# Design review: a minibinder against a DM13 domain-containing protein

The target was a DM13 domain-containing protein from Bruchini.

Target sequence: MAVNAGSPKKYTHYYWRDYTGEVPCDAVVGGHDELNRTTYIGQGVALNNDYYSLSPLTIVEGEKVQRAPLWGYGMEVVQTRILCVTSPYPDKWIATNSKKLVADTVDEQLVLGGIEGSKHDNNVRYDLNIGRAKVGDKLITGKIITHDTYNSVLYVVDGWQAQEVQEFEVLVANN

Starting binder sequence: MEVKVEPIEDVTVTPDEDKVRVEVENPKKGDKVFIILEAEDGLLAKFFEKDGGSKTVEFDVDDDDVTVNVYRVKRR

Predicted structure:
Amino acid sequence: MAVNAGSPKKYTHYYWRDYTGEVPCDAVVGGHDELNRTTYIGQGVALNNDYYSLSPLTIVEGEKVQRAPLWGYGMEVVQTRILCVTSPYPDKWIATNSKKLVADTVDEQLVLGGIEGSKHDNNVRYDLNIGRAKVGDKLITGKIITHDTYNSVLYVVDGWQAQEVQEFEVLVANN
Amino acid sequence: MEVKVEPIEDVTVTPDEDKVRVEVENPKKGDKVFIILEAEDGLLAKFFEKDGGSKTVEFDVDDDDVTVNVYRVKRR
Repeated sequence: MAVNAGSPKKYTHYYWRDYTGEVPCDAVVGGHDELNRTTYIGQGVALNNDYYSLSPLTIVEGEKVQRAPLWGYGMEVVQTRILCVTSPYPDKWIATNSKKLVADTVDEQLVLGGIEGSKHDNNVRYDLNIGRAKVGDKLITGKIITHDTYNSVLYVVDGWQAQEVQEFEVLVANN
Repeated sequence: MEVKVEPIEDVTVTPDEDKVRVEVENPKKGDKVFIILEAEDGLLAKFFEKDGGSKTVEFDVDDDDVTVNVYRVKRR
């Protein structure tokens, strides 16, 4: 029996810490900037007129404002958190794409990155996974939305714009 | 229209068997409220409009060890 993309359940080594501008020593590496300096995985709350989001995002140490992808834009977030590990487990990233995510992760437990939904329709709601992709000279972390078995999309912020990405890596729980 | 989101401090969280009740006290009239509940099994969220005064919402969750964040959504 085919199953949908793995649920981000029953993992115990990842946790979110409030981000105050200082990167803790147990923070999870998300990627890198254009000068190959390490970036980290964040989470923050953003809303527009129609949607709410607690979204994965990229943390660049030293930047005061974090932005999450929301409907084409890099939206300024509040209450940024940073992903950390409770124990020294190696991170596991699976290379995949929009059509293969569910199949490639059928035996994996995906890390829960957030939740997004409609302010107007309680039936429009998505659990978000954490993904990353190379965009120019950067490796950028963002949100993955799975619409159906063959349609998962990574969204990342580069500057003020959200980019839709079809080839990406997804963060899975290493257990 | 720009939207600003601010945390709300006047929040009471009361676990009760298979539910968690979240009471948001003194939301500003005209503002909307966004609640995120984090449990072992995942995330739950509710968004609602408030007429003023306090409001209680319930989440169906079988876990009394939850983290709740509540945000006021302002129109700007």

All structures and binding changes were computed predictions, not laboratory measurements.

## The sheet facing target Leu47, Asn49 and Leu54

The first candidate carried I36T, in binder strand 3, where isoleucine had rested against target Leu54. Predicted binding held steady, and the starting design remained the current lead. Threonine only grazed Leu54, and the pose shifted: binder Phe34 reached Leu54, while binder Val5 left target Val78 and binder Tyr71 lost its hydrogen bond to target Gln79. The new packing may have offset the losses.

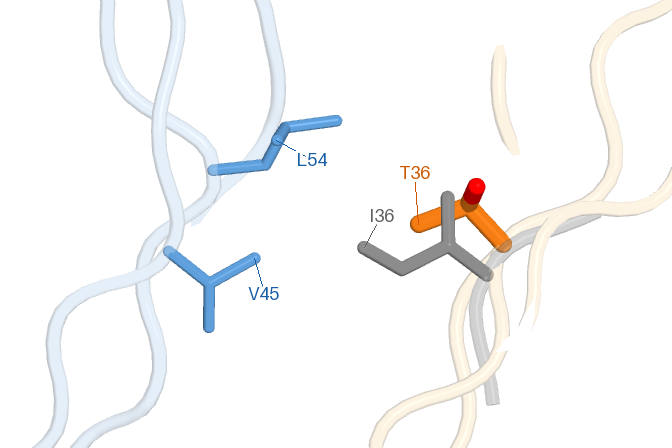
I36T beside target Val45 and Leu54, with the old side chain in gray, the new one in orange and target residues in blue. The close-ups each come from a single predicted structure, whose polar contacts are dashed; the description keeps to bonds found in a majority of the models.

The next candidate paired L43I in strand 4 with V73T in strand 6. Leucine had touched target Leu112, Gly114 and Ile115, and valine had touched target Leu47. Modelled binding after the pair was essentially unchanged, and neither was kept. Both new residues retained the old partners, probably because each was close in size to the one it replaced.

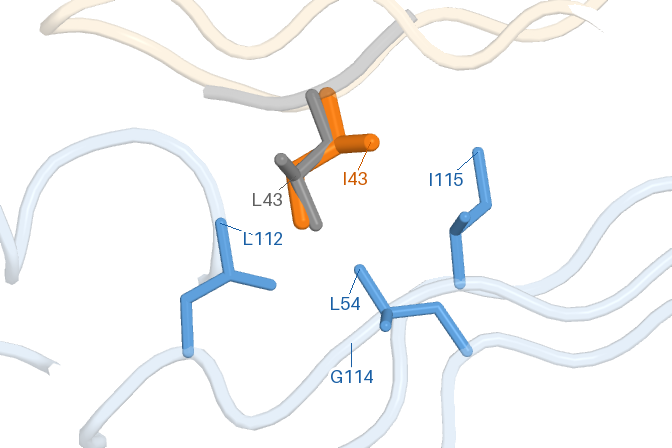
L43I with target Leu54, Leu112, Gly114 and Ile115.

V73R replaced that same valine against target Leu47. The mutation improved predicted binding, and this candidate became the current lead. Arginine lay along both Leu47 and target Asn48. In a shifted pose, binder Lys32 met target Asn49 and binder Phe34 met target Ser53, while binder Ala45 left target Tyr52. Arginine's long aliphatic stem plausibly preserved the nonpolar contact while reaching a polar neighbor.

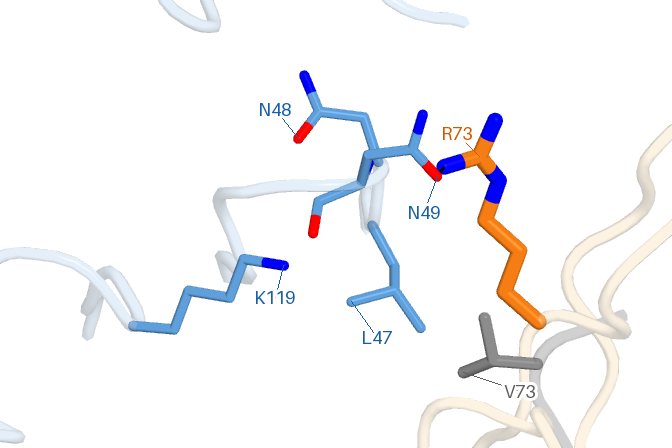
V73R with target Leu47, Asn48, Asn49 and Lys119.

K32L in strand 3 came with V70A in strand 6. Lysine had packed against target Asn49 and hydrogen-bonded to its backbone, whereas valine had no lasting target contact. The pair was expected to improve binding, and both entered the current lead. Leu32 kept the packing without the hydrogen bond, and Ala70 stayed off the target. Binder Pro7, Ala45 and Phe47 gained contacts with target Gln79, Tyr52 and Tyr51, respectively, while binder Phe34 lost target Ser53. The sheet may have settled more closely, but neither mutation could be credited alone.

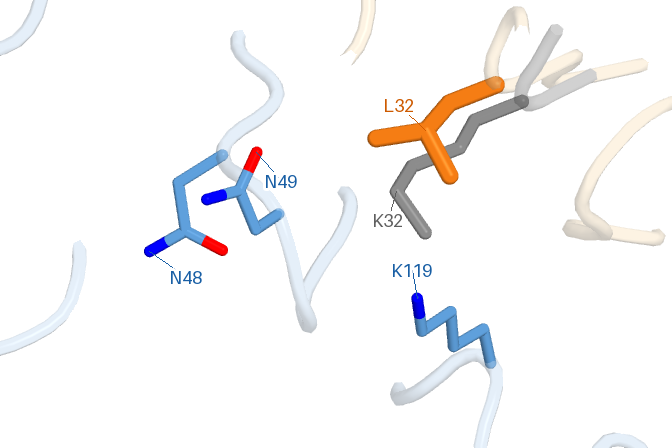
K32L with target Asn48, Asn49 and Lys119.

F34L changed a strand 3 ring that by then touched target Val45, Leu47 and Tyr52. Placed in the current lead, it shifted computed binding favorably and was carried forward. Leucine kept Leu47 and Tyr52 but gave up Val45. The contacts did not explain the gain, though a smaller nonpolar side chain may have fitted more easily.

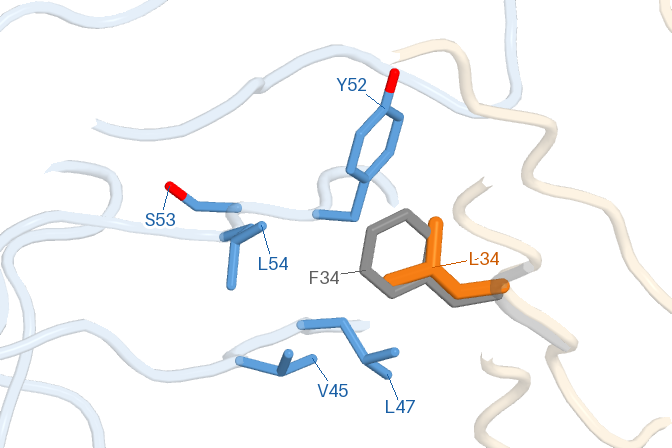
F34L with target Val45, Leu47, Tyr52, Ser53 and Leu54.

## The rim near target Pro8, Gln79 and Lys119

G42E added an acidic side chain in strand 4, where glycine had only brushed target Pro8 and Leu112. Binding stayed level in the model, and the mutation was not kept. Glutamate merely skimmed Leu112. Elsewhere, binder Asp41 gained target Lys10 and binder Ala45 lost target Ile115, changes that may have cancelled out.

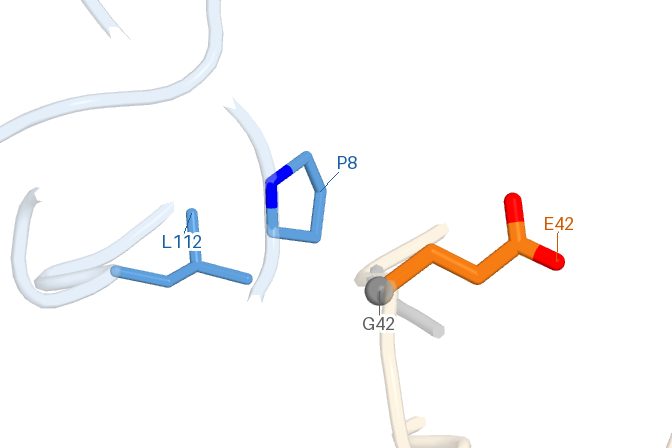
G42E with target Pro8 and Leu112.

N69S shortened a strand 6 residue in glancing contact with target Gln79. Predicted binding afterward was about the same, so the current lead stood. Serine had no persistent partner, suggesting that the original contact had contributed little.

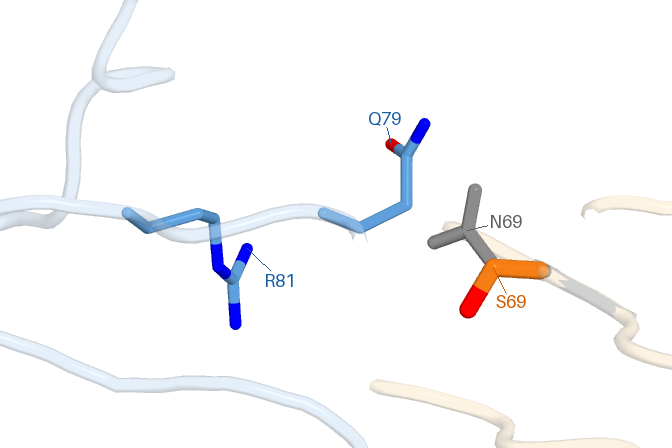
N69S with target Gln79 and Arg81.

E40I replaced a loop glutamate that lightly touched target Pro8, Lys9 and Lys10. It had no appreciable effect on modelled binding and was set aside. Isoleucine only grazed Lys10, so this position was probably too peripheral for either charge or hydrophobicity to matter much.

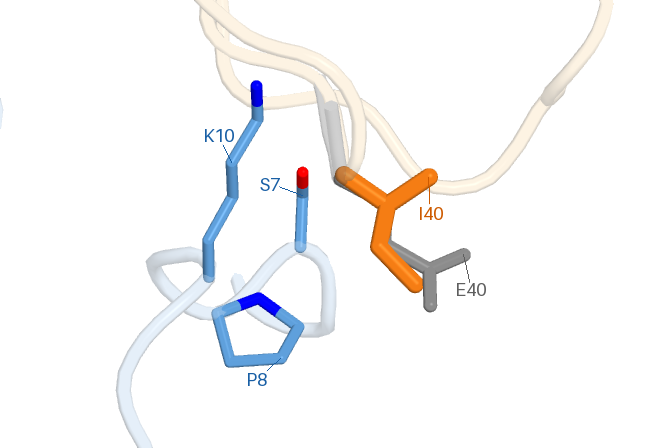
E40I with target Ser7, Pro8 and Lys10.

E49N altered the strand 4 glutamate that formed a salt bridge with target Lys119. It was expected to leave binding as it was, and was not adopted. Asparagine hydrogen-bonded to the same lysine, while binder Ala45 lost target Ile115. A neutral polar partner apparently served about as well as a charged one.

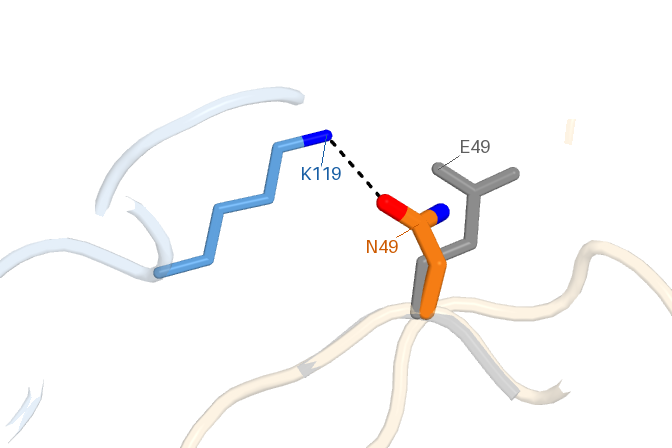
E49N with target Lys119.

## The surfaces around target Val78, Ile115 and Asn49

Y71L replaced the strand 6 tyrosine that lay against target Val45, Val78 and Gln79 and hydrogen-bonded to Gln79. In the current lead, it shifted predicted binding sharply for the worse and was rejected. The binder could no longer be placed reliably, so no new contacts could be read. Leucine lacks both the broad ring and the hydroxyl, and either loss may have mattered.

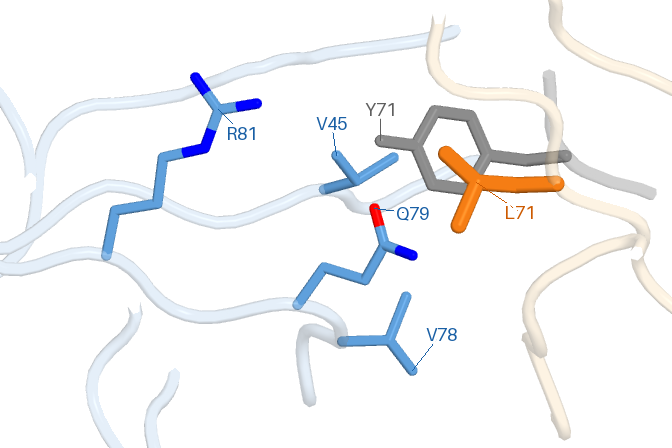
Y71L with target Val45, Val78, Gln79 and Arg81.

L43V shortened the strand 4 leucine that covered target Leu112, Gly114 and Ile115. Binding dropped, per the model, and leucine stayed. The pose moved, putting valine against target Leu47 and binder Ile36 against target Val45. Binder Pro7 and Ala45 lost target Gln79 and Ile115, respectively, and the backbone of binder Phe47 lost a hydrogen bond to target Asn122. Since isoleucine had held the original patch, valine was probably just too short to fill it.

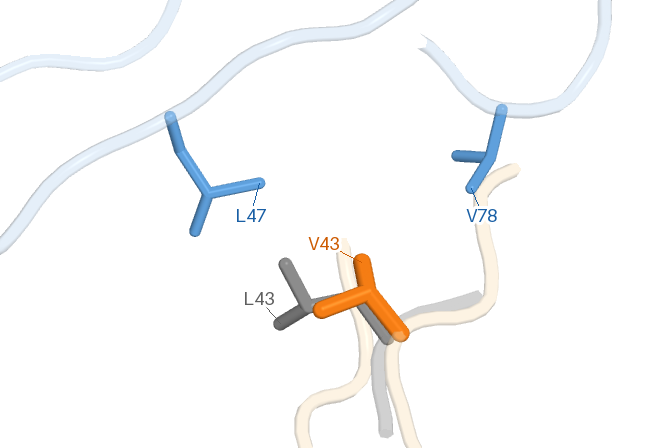
L43V with target Leu47 and Val78, with the old binder laid onto the new pose.

L32P changed the strand 3 leucine resting on target Asn49. Computed binding after this mutation was reduced, and the current lead was retained. Proline only brushed target Leu47. Binder Leu34 lost Leu47, and binder Phe47 lost target Asp50 and Tyr51. Binder Met1 and Val3 formed backbone hydrogen bonds with target Asn49 and Leu47, and binder Glu2 met target Met75, evidently without compensating. Unlike lysine or leucine, proline has no backbone NH and may have distorted the strand.

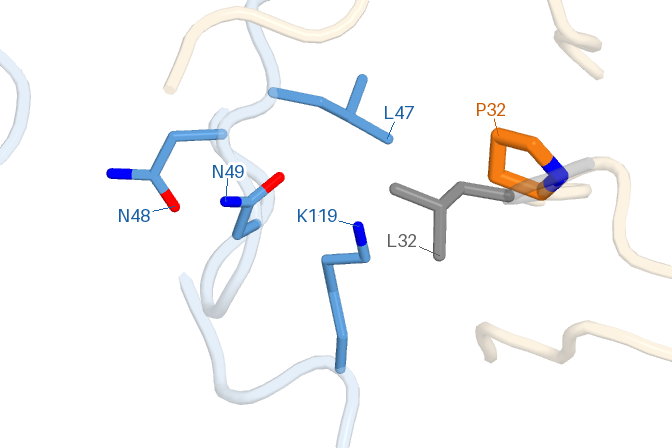
L32P with target Leu47, Asn48, Asn49 and Lys119.

## The surfaces around target Arg81 and Tyr52

E38A trimmed a strand 3 glutamate that formed a salt bridge with target Arg81, touched target Gly6 and hydrogen-bonded to that glycine's backbone. It made no real difference to predicted binding and was not kept. Alanine had no stable target contact, while binder Arg73 gained a hydrogen bond to target Asn49. The glutamate's interactions may have barely repaid the cost of shedding water.

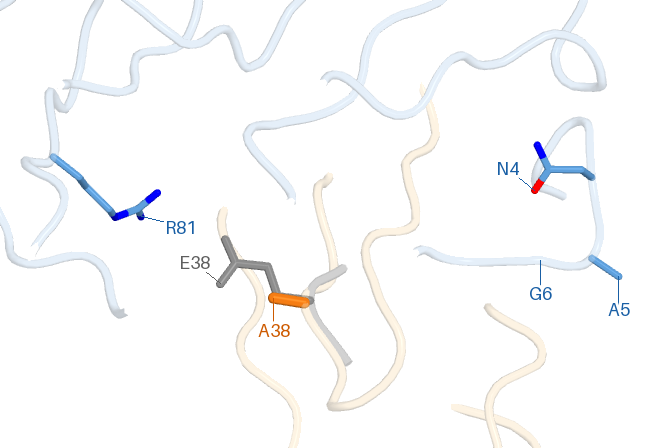
E38A with target Asn4, Ala5, Gly6 and Arg81.

Y71E put a carboxylate where tyrosine had covered target Val45, Val78 and Gln79. It was expected to weaken binding greatly and was discarded. No dependable bound arrangement emerged. Neither nonpolar leucine nor hydrogen-bonding glutamate had substituted for tyrosine, which suggested that the site favored the ring, perhaps together with its hydroxyl.

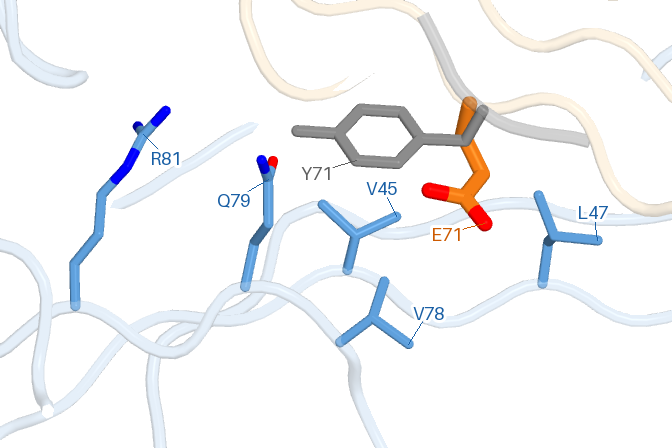
Y71E laid onto the earlier design's pose, with target Val45, Leu47, Val78, Gln79 and Arg81.

F47R was combined with N69Q. Binder Phe47, in strand 4, had contacted target Leu47, Asp50, Tyr51, Tyr52, Ser118 and Lys119, with its backbone bonded to target Asn122. Binder Asn69 had grazed target Gln79. Placed in the current lead, the pair shifted modelled binding unfavorably, and neither was kept.

Arginine hydrogen-bonded to the backbones of target Asn48, Asn49 and Asp50, but lost the packing against Asp50 and Ser118 and the bond to Asn122. Gln69 brushed target Arg81, and binder Leu32 gained target Leu47 and Asn48. Losing the ring was the likelier cause, since position 69 had tolerated serine, but neither mutation was tested alone.

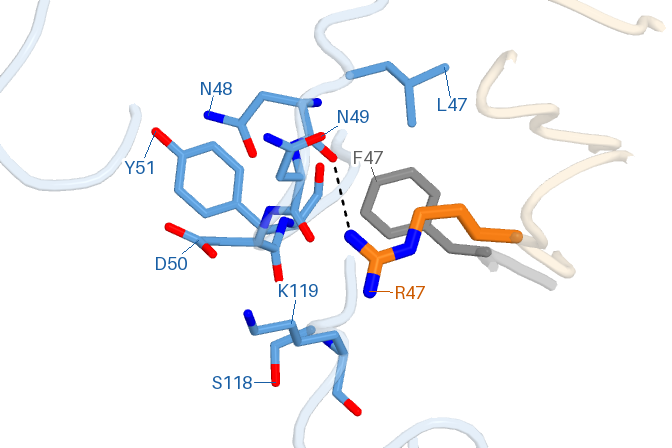
F47R with target Leu47, Asn48, Asn49, Asp50, Tyr51, Ser118 and Lys119.

E38T and E40Q together replaced the glutamate engaging target Gly6 and Arg81 and the one skimming target Pro8, Lys9 and Lys10. Predicted binding held steady, and the current lead stayed. Thr38 made no lasting contact, Gln40 grazed Lys10, and binder Arg73 again bonded to target Asn49. As with the earlier single mutations, both charges appeared dispensable.

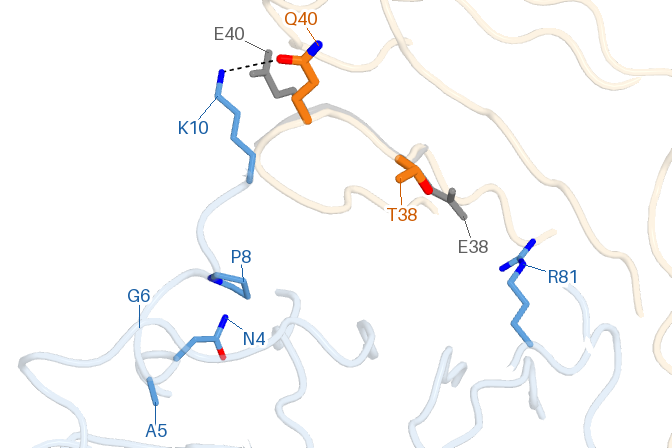
E38T and E40Q with target Gly6, Pro8, Lys10 and Arg81.

A45K lengthened the strand 4 alanine that sat against target Tyr52 and Ile115. Computed binding afterward was greatly reduced, and the mutation was rejected. Lysine kept both partners and hydrogen-bonded to target Asn122, including its backbone. The backbone of binder Leu43 gained a bond to target Arg125, while binder Pro7 lost target Gln79 and binder Phe47 lost target Asp50. These contacts did not explain so large a drop, but crowding a long, charged side chain into a nonpolar spot may have been costly.

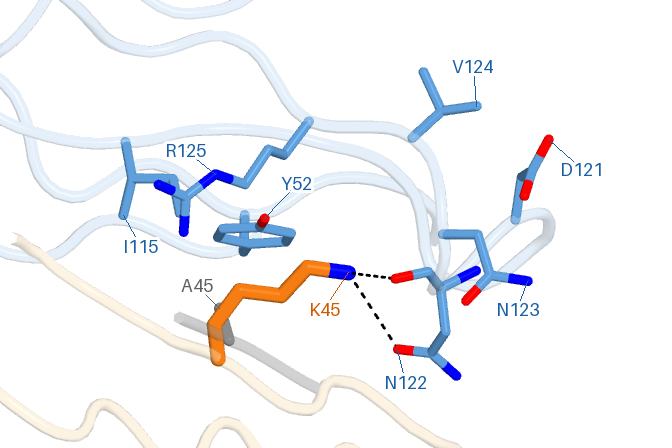
A45K with target Tyr52, Ile115, Asn122 and Arg125.

## The whole interface

The best design carried K32L, F34L, V70A and V73R. Its predicted binding was far better than that of the starting design, and its interface was modelled with confidence.

Final binder sequence: MEVKVEPIEDVTVTPDEDKVRVEVENPKKGDLVLIILEAEDGLLAKFFEKDGGSKTVEFDVDDDDVTVNAYRRKRR

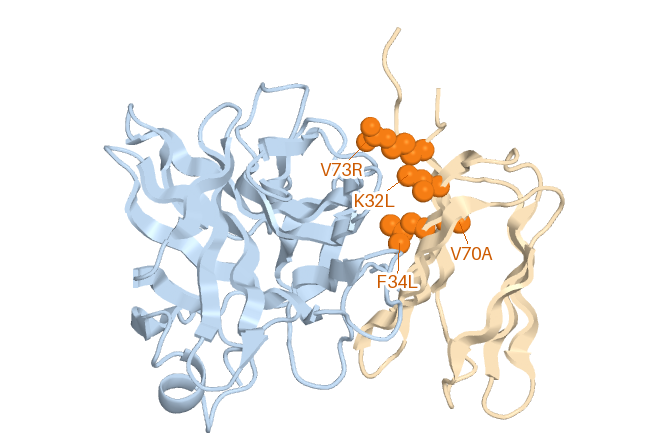
The final complex, with the target in pale blue, the binder in pale orange and side chains that differ from the start as orange spheres.

The predictions favored a largely nonpolar sheet with closely fitted side chains. The clearest preferences were for binder Tyr71 against target Val45, Val78 and Gln79, and for small Ala45 against target Tyr52 and Ile115. Binder position 43 suited leucine or isoleucine over target Leu112, Gly114 and Ile115. Binder Phe47 appeared to suit the surface around target Tyr51 and Tyr52, though that evidence came from a paired mutation.

The predicted gains clustered around target Leu47 to Tyr52, with arginine at binder position 73, leucine at 34 and, jointly with Ala70, leucine at 32. Binder positions 36, 38, 40, 42, 49 and 69 tolerated substitutions, even ones that removed salt bridges. The predictions argued against losing the ring at 71 and probably at 47, shortening 43, placing proline at 32 or putting lysine at 45. Extra hydrogen bonds did not rescue candidates that disturbed this packing.